Designing a minibinder for an MpsC domain protein

The target is the Na+-translocating membrane potential-generating system MpsC domain-containing protein from Chamaesiphon, possibly a single domain of it: MVNAELTVGQLERKLSQKLQALYKEKLGHRPSQITCKLFDQKVVIIIEDSITPTEQLLLATGDNRLAEQVRSNLDEAIAPYIRETIEQILEAKVEDLLIDATIETGRMAIVTVLADNPIARKIEATPKGKKLPKASAIPFS

The starting binder has 68 residues: SSIKEIEKEILEYLKKNNPFAYEVAVKTINSIKARSGGGDGDDDVDFKKLVFLFLFFFDVLRRFFRRQ

Structure prediction before any mutation:
Amino acid sequence: MVNAELTVGQLERKLSQKLQALYKEKLGHRPSQITCKLFDQKVVIIIEDSITPTEQLLLATGDNRLAEQVRSNLDEAIAPYIRETIEQILEAKVEDLLIDATIETGRMAIVTVLADNPIARKIEATPKGKKLPKASAIPFS
Amino acid sequence: SSIKEIEKEILEYLKKNNPFAYEVAVKTINSIKARSGGGDGDDDVDFKKLVFLFLFFFDVLRRFFRRQ
Repeated sequence: MVNAELTVGQLERKLSQKLQALYKEKLGHRPSQITCKLFDQKVVIIIEDSITPTEQLLLATGDNRLAEQVRSNLDEAIAPYIRETIEQILEAKVEDLLIDATIETGRMAIVTVLADNPIARKIEATPKGKKLPKASAIPFS
Repeated sequence: SSIKEIEKEILEYLKKNNPFAYEVAVKTINSIKARSGGGDGDDDVDFKKLVFLFLFFFDVLRRFFRRQ
């Protein structure tokens, strides 16, 4: 199906579904929820319950540093697949891909900057003020 | 020693059967070594490697058995 026939919301759901499948294939664990929001040339992705059983057990036994190292290595290994998935679904080149996780809460965030606006079918705007929440602004440290 | 042979066999299996898992395993083993100053033969380092490898290998095997 050509992206010109898909709304932004349909692209977001398609991306979420493909990322769910990627995580199931690579990690054997499907996250409980993946939320994708596309705006301008950016994609924000929040993944819930992404922590593997290996990481969970390492955390439970108190080896937080090893659990964090496993997460970092997993993120590095899966990043090219995430990049490919985003580029294929949105038909736009990824310029920057930023990944970070809070291992204690099992949450992962991906911020992507695209080189171009994705192609999508335009719809009449729904007048809602709730886009990506700016209230999730995290103090830098 | 038998620990190094087990490590080798697990890694060879992953390399042939699950290259993604192999990449993660190798990166993590190297991370464990780097944290200890690169020394093999430290009992804590060898134990951490073995625990990680068994946990991770069984995660991979469970996927094979379920064939998802």

The site is mostly helical. The target offers nonpolar side chains such as L27, L57, L58, L66, V70 and L74, mixed with polar T54, Q69 and N73 and charged D63, R65 and E76. The binder meets it with its second and third helices. All structures and outcomes here are computed, with each effect reflecting how a model rates the predicted interface, and none is measured. Each candidate carries one or two swaps and is compared with the parent, the best design so far.

1. The binder swap I32->L leaves the predicted chance of binding about the same. Leucine rests against target L66 just as isoleucine does, so either shape seems acceptable, although binder S31 loses its hydrogen bond to target N73. The parent stays.

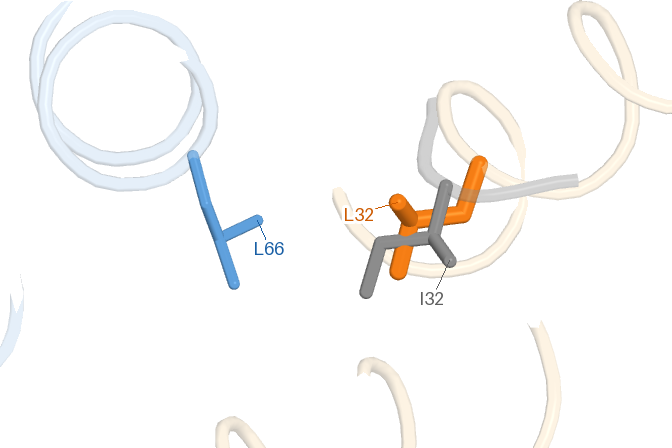
I32->L beside target L66, with the old side chain gray, the new one orange and target residues blue. Only one of the repeated predictions is pictured each time, with dashes for its possible hydrogen bonds; the description keeps to bonds found in a majority of the models.

2. With F20->Y and Q68->M, the binder is less likely to bind, by the model, which finds no reliable placement for it. Binder F20 normally nestles among target K26, L27, L74, A77, I78 and Y81, while binder Q68, in a loop, only grazes target K24. A hydroxyl may be unwelcome in that largely nonpolar pocket, but the swaps are not separated. Neither is kept.

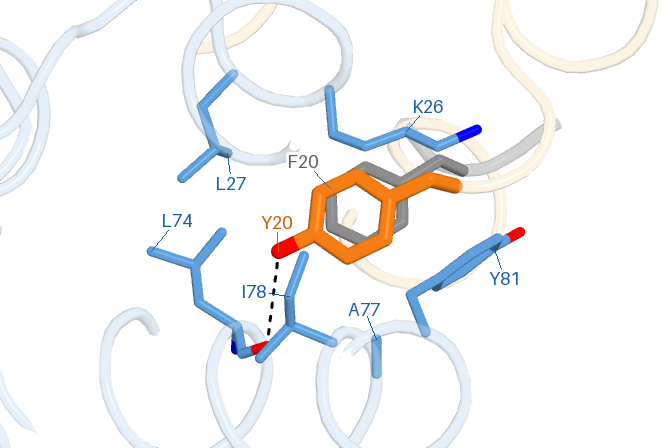
F20->Y with target K26, L27, L74, A77, I78 and Y81.

3. Pairing F20->Y with D59->S makes predicted binding much less likely, again without a dependable pose. In the parent, binder D59 lies against target P53 and hydrogen-bonds to both the backbone and side chain of target T54. Serine is shorter and uncharged, so it may compound a problem at position 20. Both are dropped.

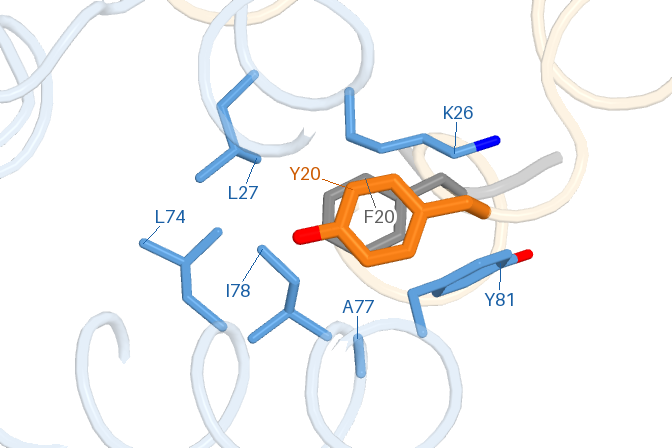
F20->Y among target K26, L27, L74, A77, I78 and Y81.

4. The candidate with F52->L and R63->Q is more likely to bind, by the model. Binder L52 only brushes target T54 and V70, where phenylalanine sat firmly. Binder Q63 keeps arginine's hydrogen bond to the target L27 backbone and its contact with target G28. Binder V24 gains contact with target N73, but binder K27 loses its salt bridge and D59 its hydrogen bonds. These contacts do not explain the gain. This becomes the parent.

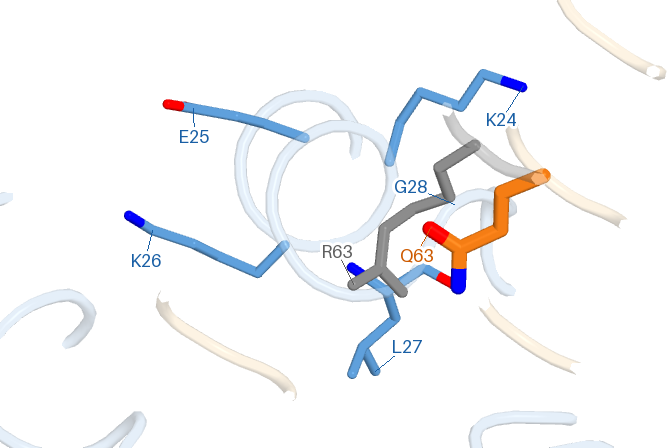
R63->Q near target K24, E25, K26, L27 and G28.

5. F56->N leaves the binder much less likely to bind, and the model cannot place it with confidence. Binder F56 lies against target T54, and a small polar amide probably cannot replace the ring's broad nonpolar surface. The swap is discarded.

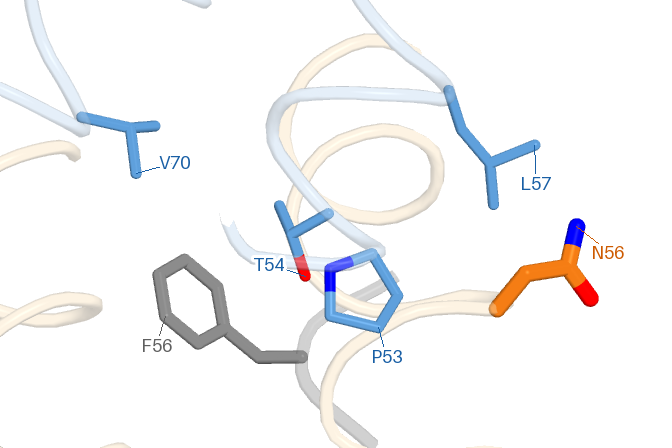
F56->N laid onto the parent's pose, with target P53, T54, L57 and V70.

6. By the model, R35->E makes binding more likely. Binder R35, on the second helix, holds a positive charge close to target R65. Glutamate instead lies against R65, forms a salt bridge with it and hydrogen-bonds to target Q69. Turning repulsion into attraction plausibly outweighs the loss of binder K27's backbone hydrogen bond to target N73. E35 is carried forward.

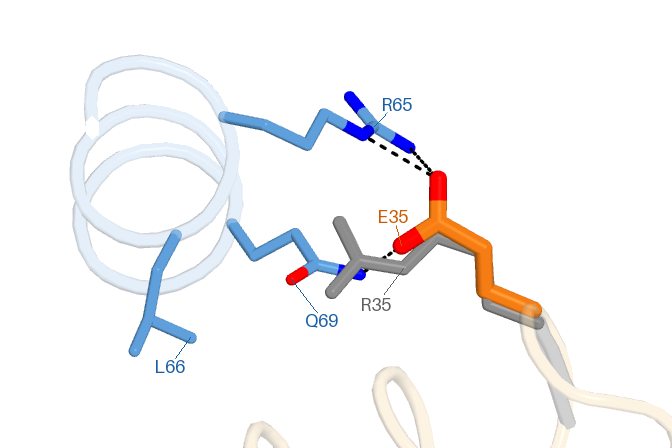
R35->E with target R65, L66 and Q69.

7. Together, K27->R and L55->A raise the predicted likelihood of binding. Binder R27 keeps lysine's contacts with target N73 and A77 and the salt bridge to target E76, present again in this parent. Binder A55 still meets target T54, L57 and L58, though without the backbone hydrogen bond to T54. Binder L52 now reaches target L66 and binder D59 bonds to the target T54 backbone, while binder F20 and E23 ease away from target L74 and A77, respectively. The smaller alanine may let the third helix settle closer, but neither swap is isolated. Both enter the parent.

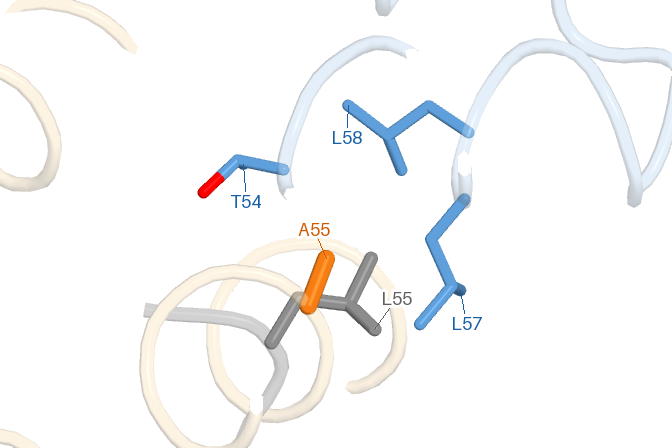
L55->A against target T54, L57 and L58.

8. A21->L is much less likely to bind, by the model. Binder A21 has no consistent target contact, and leucine only skims target L27. Binder K49, L52 and F56 find new contacts, but A55 loses target T54, L57 and L58, suggesting that the extra bulk changes how the helices sit. Alanine stays.

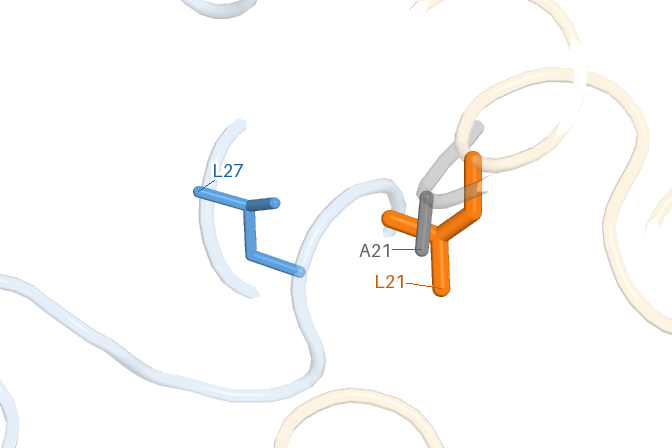
A21->L near target L27.

9. After V24->F, predicted binding is far less likely and no trustworthy pose emerges. Binder V24 fits against target N73 and L74, in a space probably too tight for an aromatic ring. The parent keeps valine.

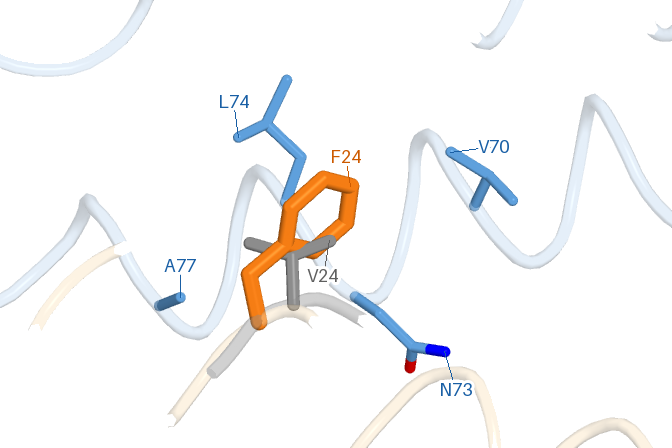
V24->F with target V70, N73, L74 and A77.

10. The model rates I32->H with A55->D much less likely to bind, and leaves its position uncertain. Binder I32 normally touches target L66, and binder A55 faces target T54, L57 and L58. Both swaps bring polar groups against leucines, and burying aspartate's charge could be especially costly, though either may be responsible. Neither is retained.

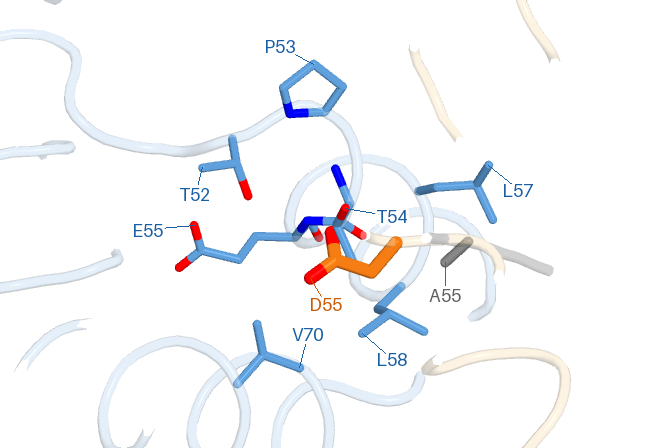
A55->D laid onto the parent's pose, with target T52, P53, T54, E55, L57, L58 and V70.

11. V51->H makes little difference to the predicted chance of binding. Binder V51, on the third helix, scarcely reaches target L58, whereas histidine contacts target L58 and D63 and hydrogen-bonds to target T61. Added contacts need not improve a design. The parent is unchanged.

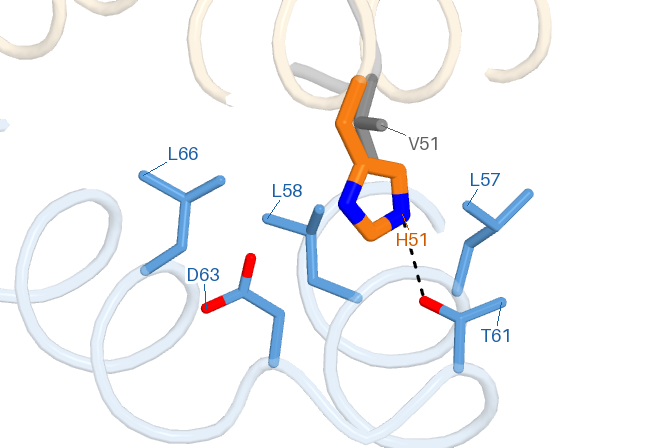
V51->H with target L57, L58, T61, D63 and L66.

12. Combining S31->E with V51->H makes binding far less likely in the model, with no settled pose. Since H51 alone is tolerated, suspicion falls on glutamate. Binder S31 hydrogen-bonds to target N73, and a longer, charged side chain may not fit there. The pair is dropped.

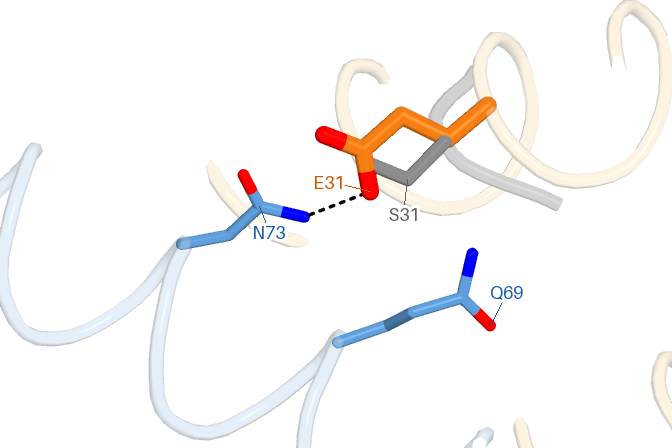
S31->E near target Q69 and N73.

13. With I3->Y and E7->I, the candidate is much less likely to bind, by the model, and cannot be placed reliably. Both positions lie on the binder's first helix and have no lasting target contact. The interface offers no explanation, though the binder's own fold may be disturbed. The parent stands.

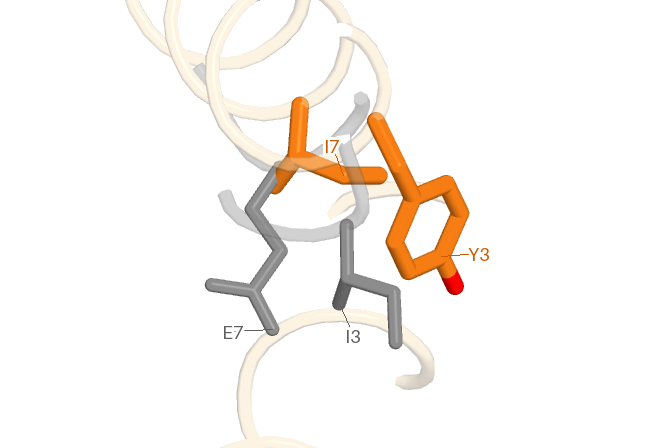
I3->Y and E7->I, with no target residue close enough to be drawn.

14. F20->H plus K48->R sharply lowers the predicted likelihood of binding and leaves the pose unresolved. Binder K48 only grazes target D63 and L66 in this parent, and arginine preserves its charge. Histidine, like tyrosine earlier, adds polarity to the pocket that holds binder F20, making it the likelier but unproven cause. Both are set aside.

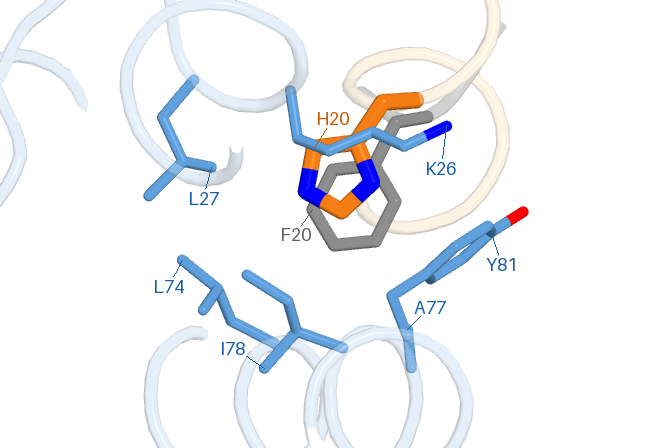
F20->H laid onto the parent's pose, with target K26, L27, L74, A77, I78 and Y81.

15. A binder with E23->K and R27->K is about as likely to bind as the parent, by the model. Binder position 23 just brushes target A77 with either charge. Binder K27 gives up contact with A77 but retains target N73 and the salt bridge to target E76, so lysine seems an adequate substitute. The parent remains.

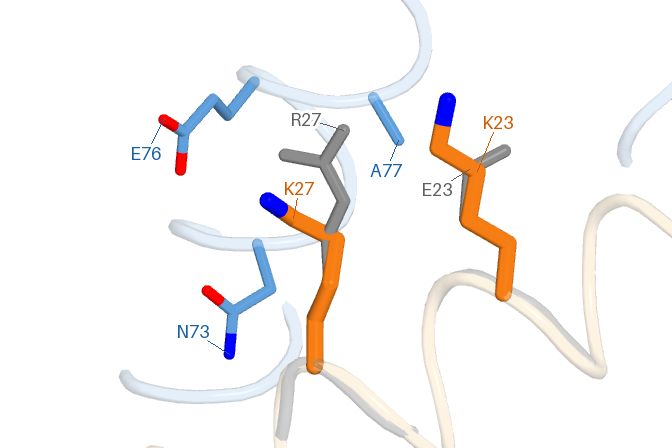
R27->K and E23->K with target N73, E76 and A77.

16. S31->D with F56->M makes predicted binding less likely. Binder D31 preserves the hydrogen bond to target N73, but binder M56 hardly reaches target T54, where the ring met both T54 and V70. Binder F20 regains target L74, while binder T28 loses target Q69 and V70, and binder L52 loses target L66. Looser packing may be the cost, although the new charge could contribute. Neither swap is kept.

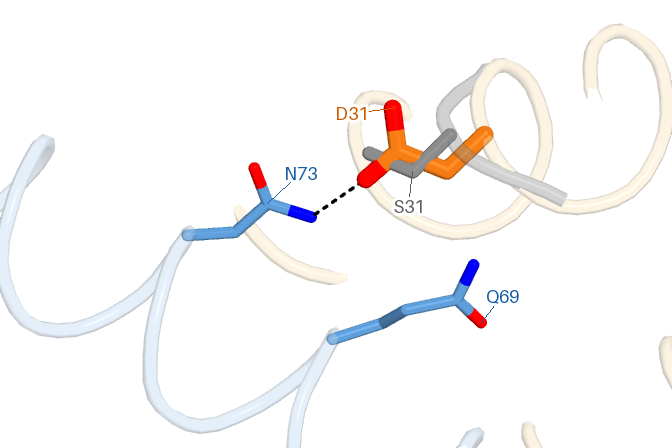
S31->D near target Q69 and N73.

17. The model finds R27->K with F56->H much less likely to bind. Binder K27 retains only target N73, binder H56 makes no stable contact, and the pose shifts. Binder I32 and L52 leave target L66, and binder A55 leaves target T54, despite new contacts such as a salt bridge from binder K49 to target D63. K27 is tolerated in candidate 15, which points toward histidine. The parent is retained.

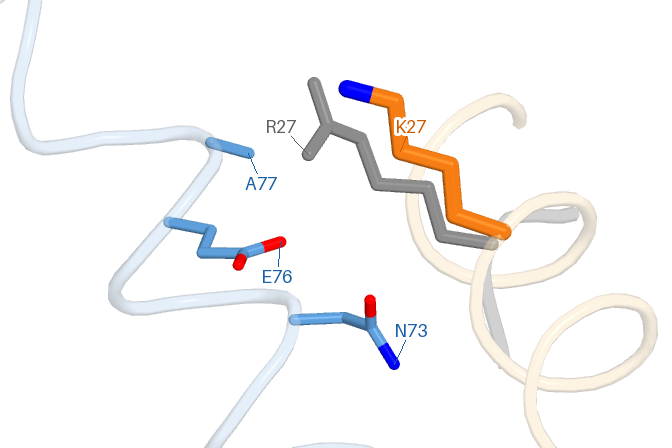
R27->K with target N73, E76 and A77.

18. Binding is less likely, by the model, with R27->Q and E35->P. Binder Q27 still touches target N73 but loses A77 and the salt bridge to E76. Binder P35 gives up glutamate's interactions with target R65 and Q69, and proline may also distort the helix. Either loss could matter, and both swaps are discarded.

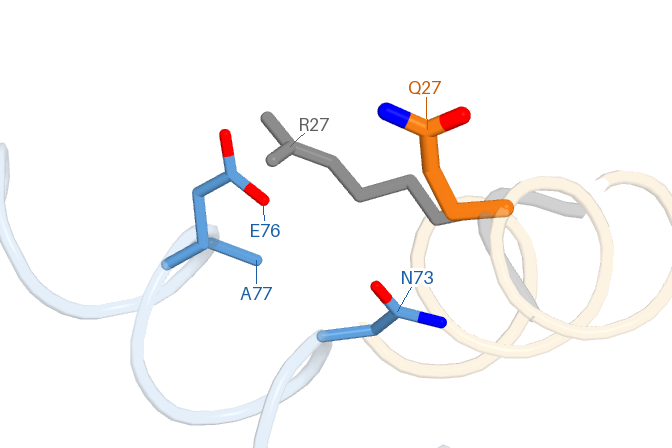
R27->Q with target N73, E76 and A77.

19. E23->K alone leaves the predicted likelihood of binding essentially unchanged. Binder E23 skims target A77, and lysine skims A77 and Y81. Binder R27 loses its salt bridge to target E76 without an evident penalty, so that bridge appears dispensable here. The parent stays.

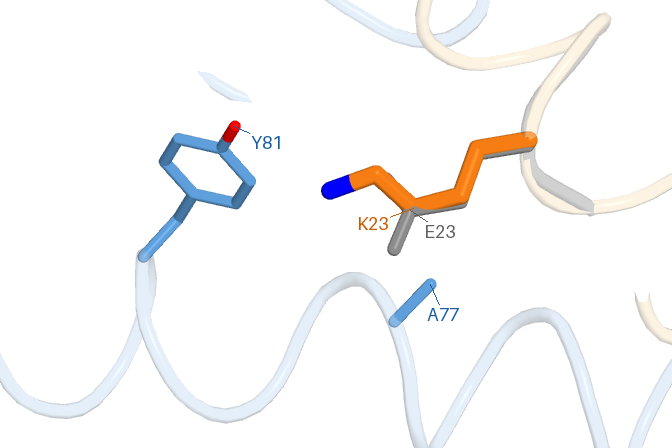
E23->K near target A77 and Y81.

The best design is candidate 7, carrying K27->R, R35->E, F52->L, L55->A and R63->Q. By the model, it is far more likely to bind than the start, and its interface is confidently predicted: SSIKEIEKEILEYLKKNNPFAYEVAVRTINSIKAESGGGDGDDDVDFKKLVLLFAFFFDVLRQFFRRQ

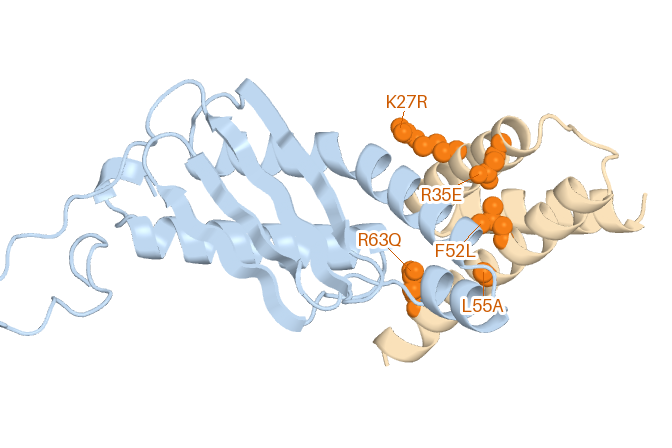
The whole final complex, with the target pale blue, the binder pale orange and side chains that differ from the start as orange spheres.

Against this target, the predictions favor a closely fitted nonpolar core. On the binder, that means F20 in the pocket around target L27, I78 and Y81, compact V24 against target L74, and F56 over target T54 and V70. Binder L52 and isoleucine or leucine at 32 cover target L66, while small A55 sits beside target L57 and L58.

Around this core, the predictions favor an acid at binder 35 opposite target R65, the one gain traced to a single swap. Arginine or lysine at binder 27 suits target E76, and binder T28 and S31 hydrogen-bond to target N73. Binder D59 bonds to target T54, and binder N18 and Q63 to the backbone of target K26 and L27, respectively. Binder positions 23 and 51 tolerate the substitutions tried.

The predictions argue against bulk at binder 21 or 24, a positive charge at 35 and a polar residue at 56. From paired swaps, they also caution against polar rings at 20 or 32, acids at 31 or 55, and changes to the first helix, even though it lies away from the target.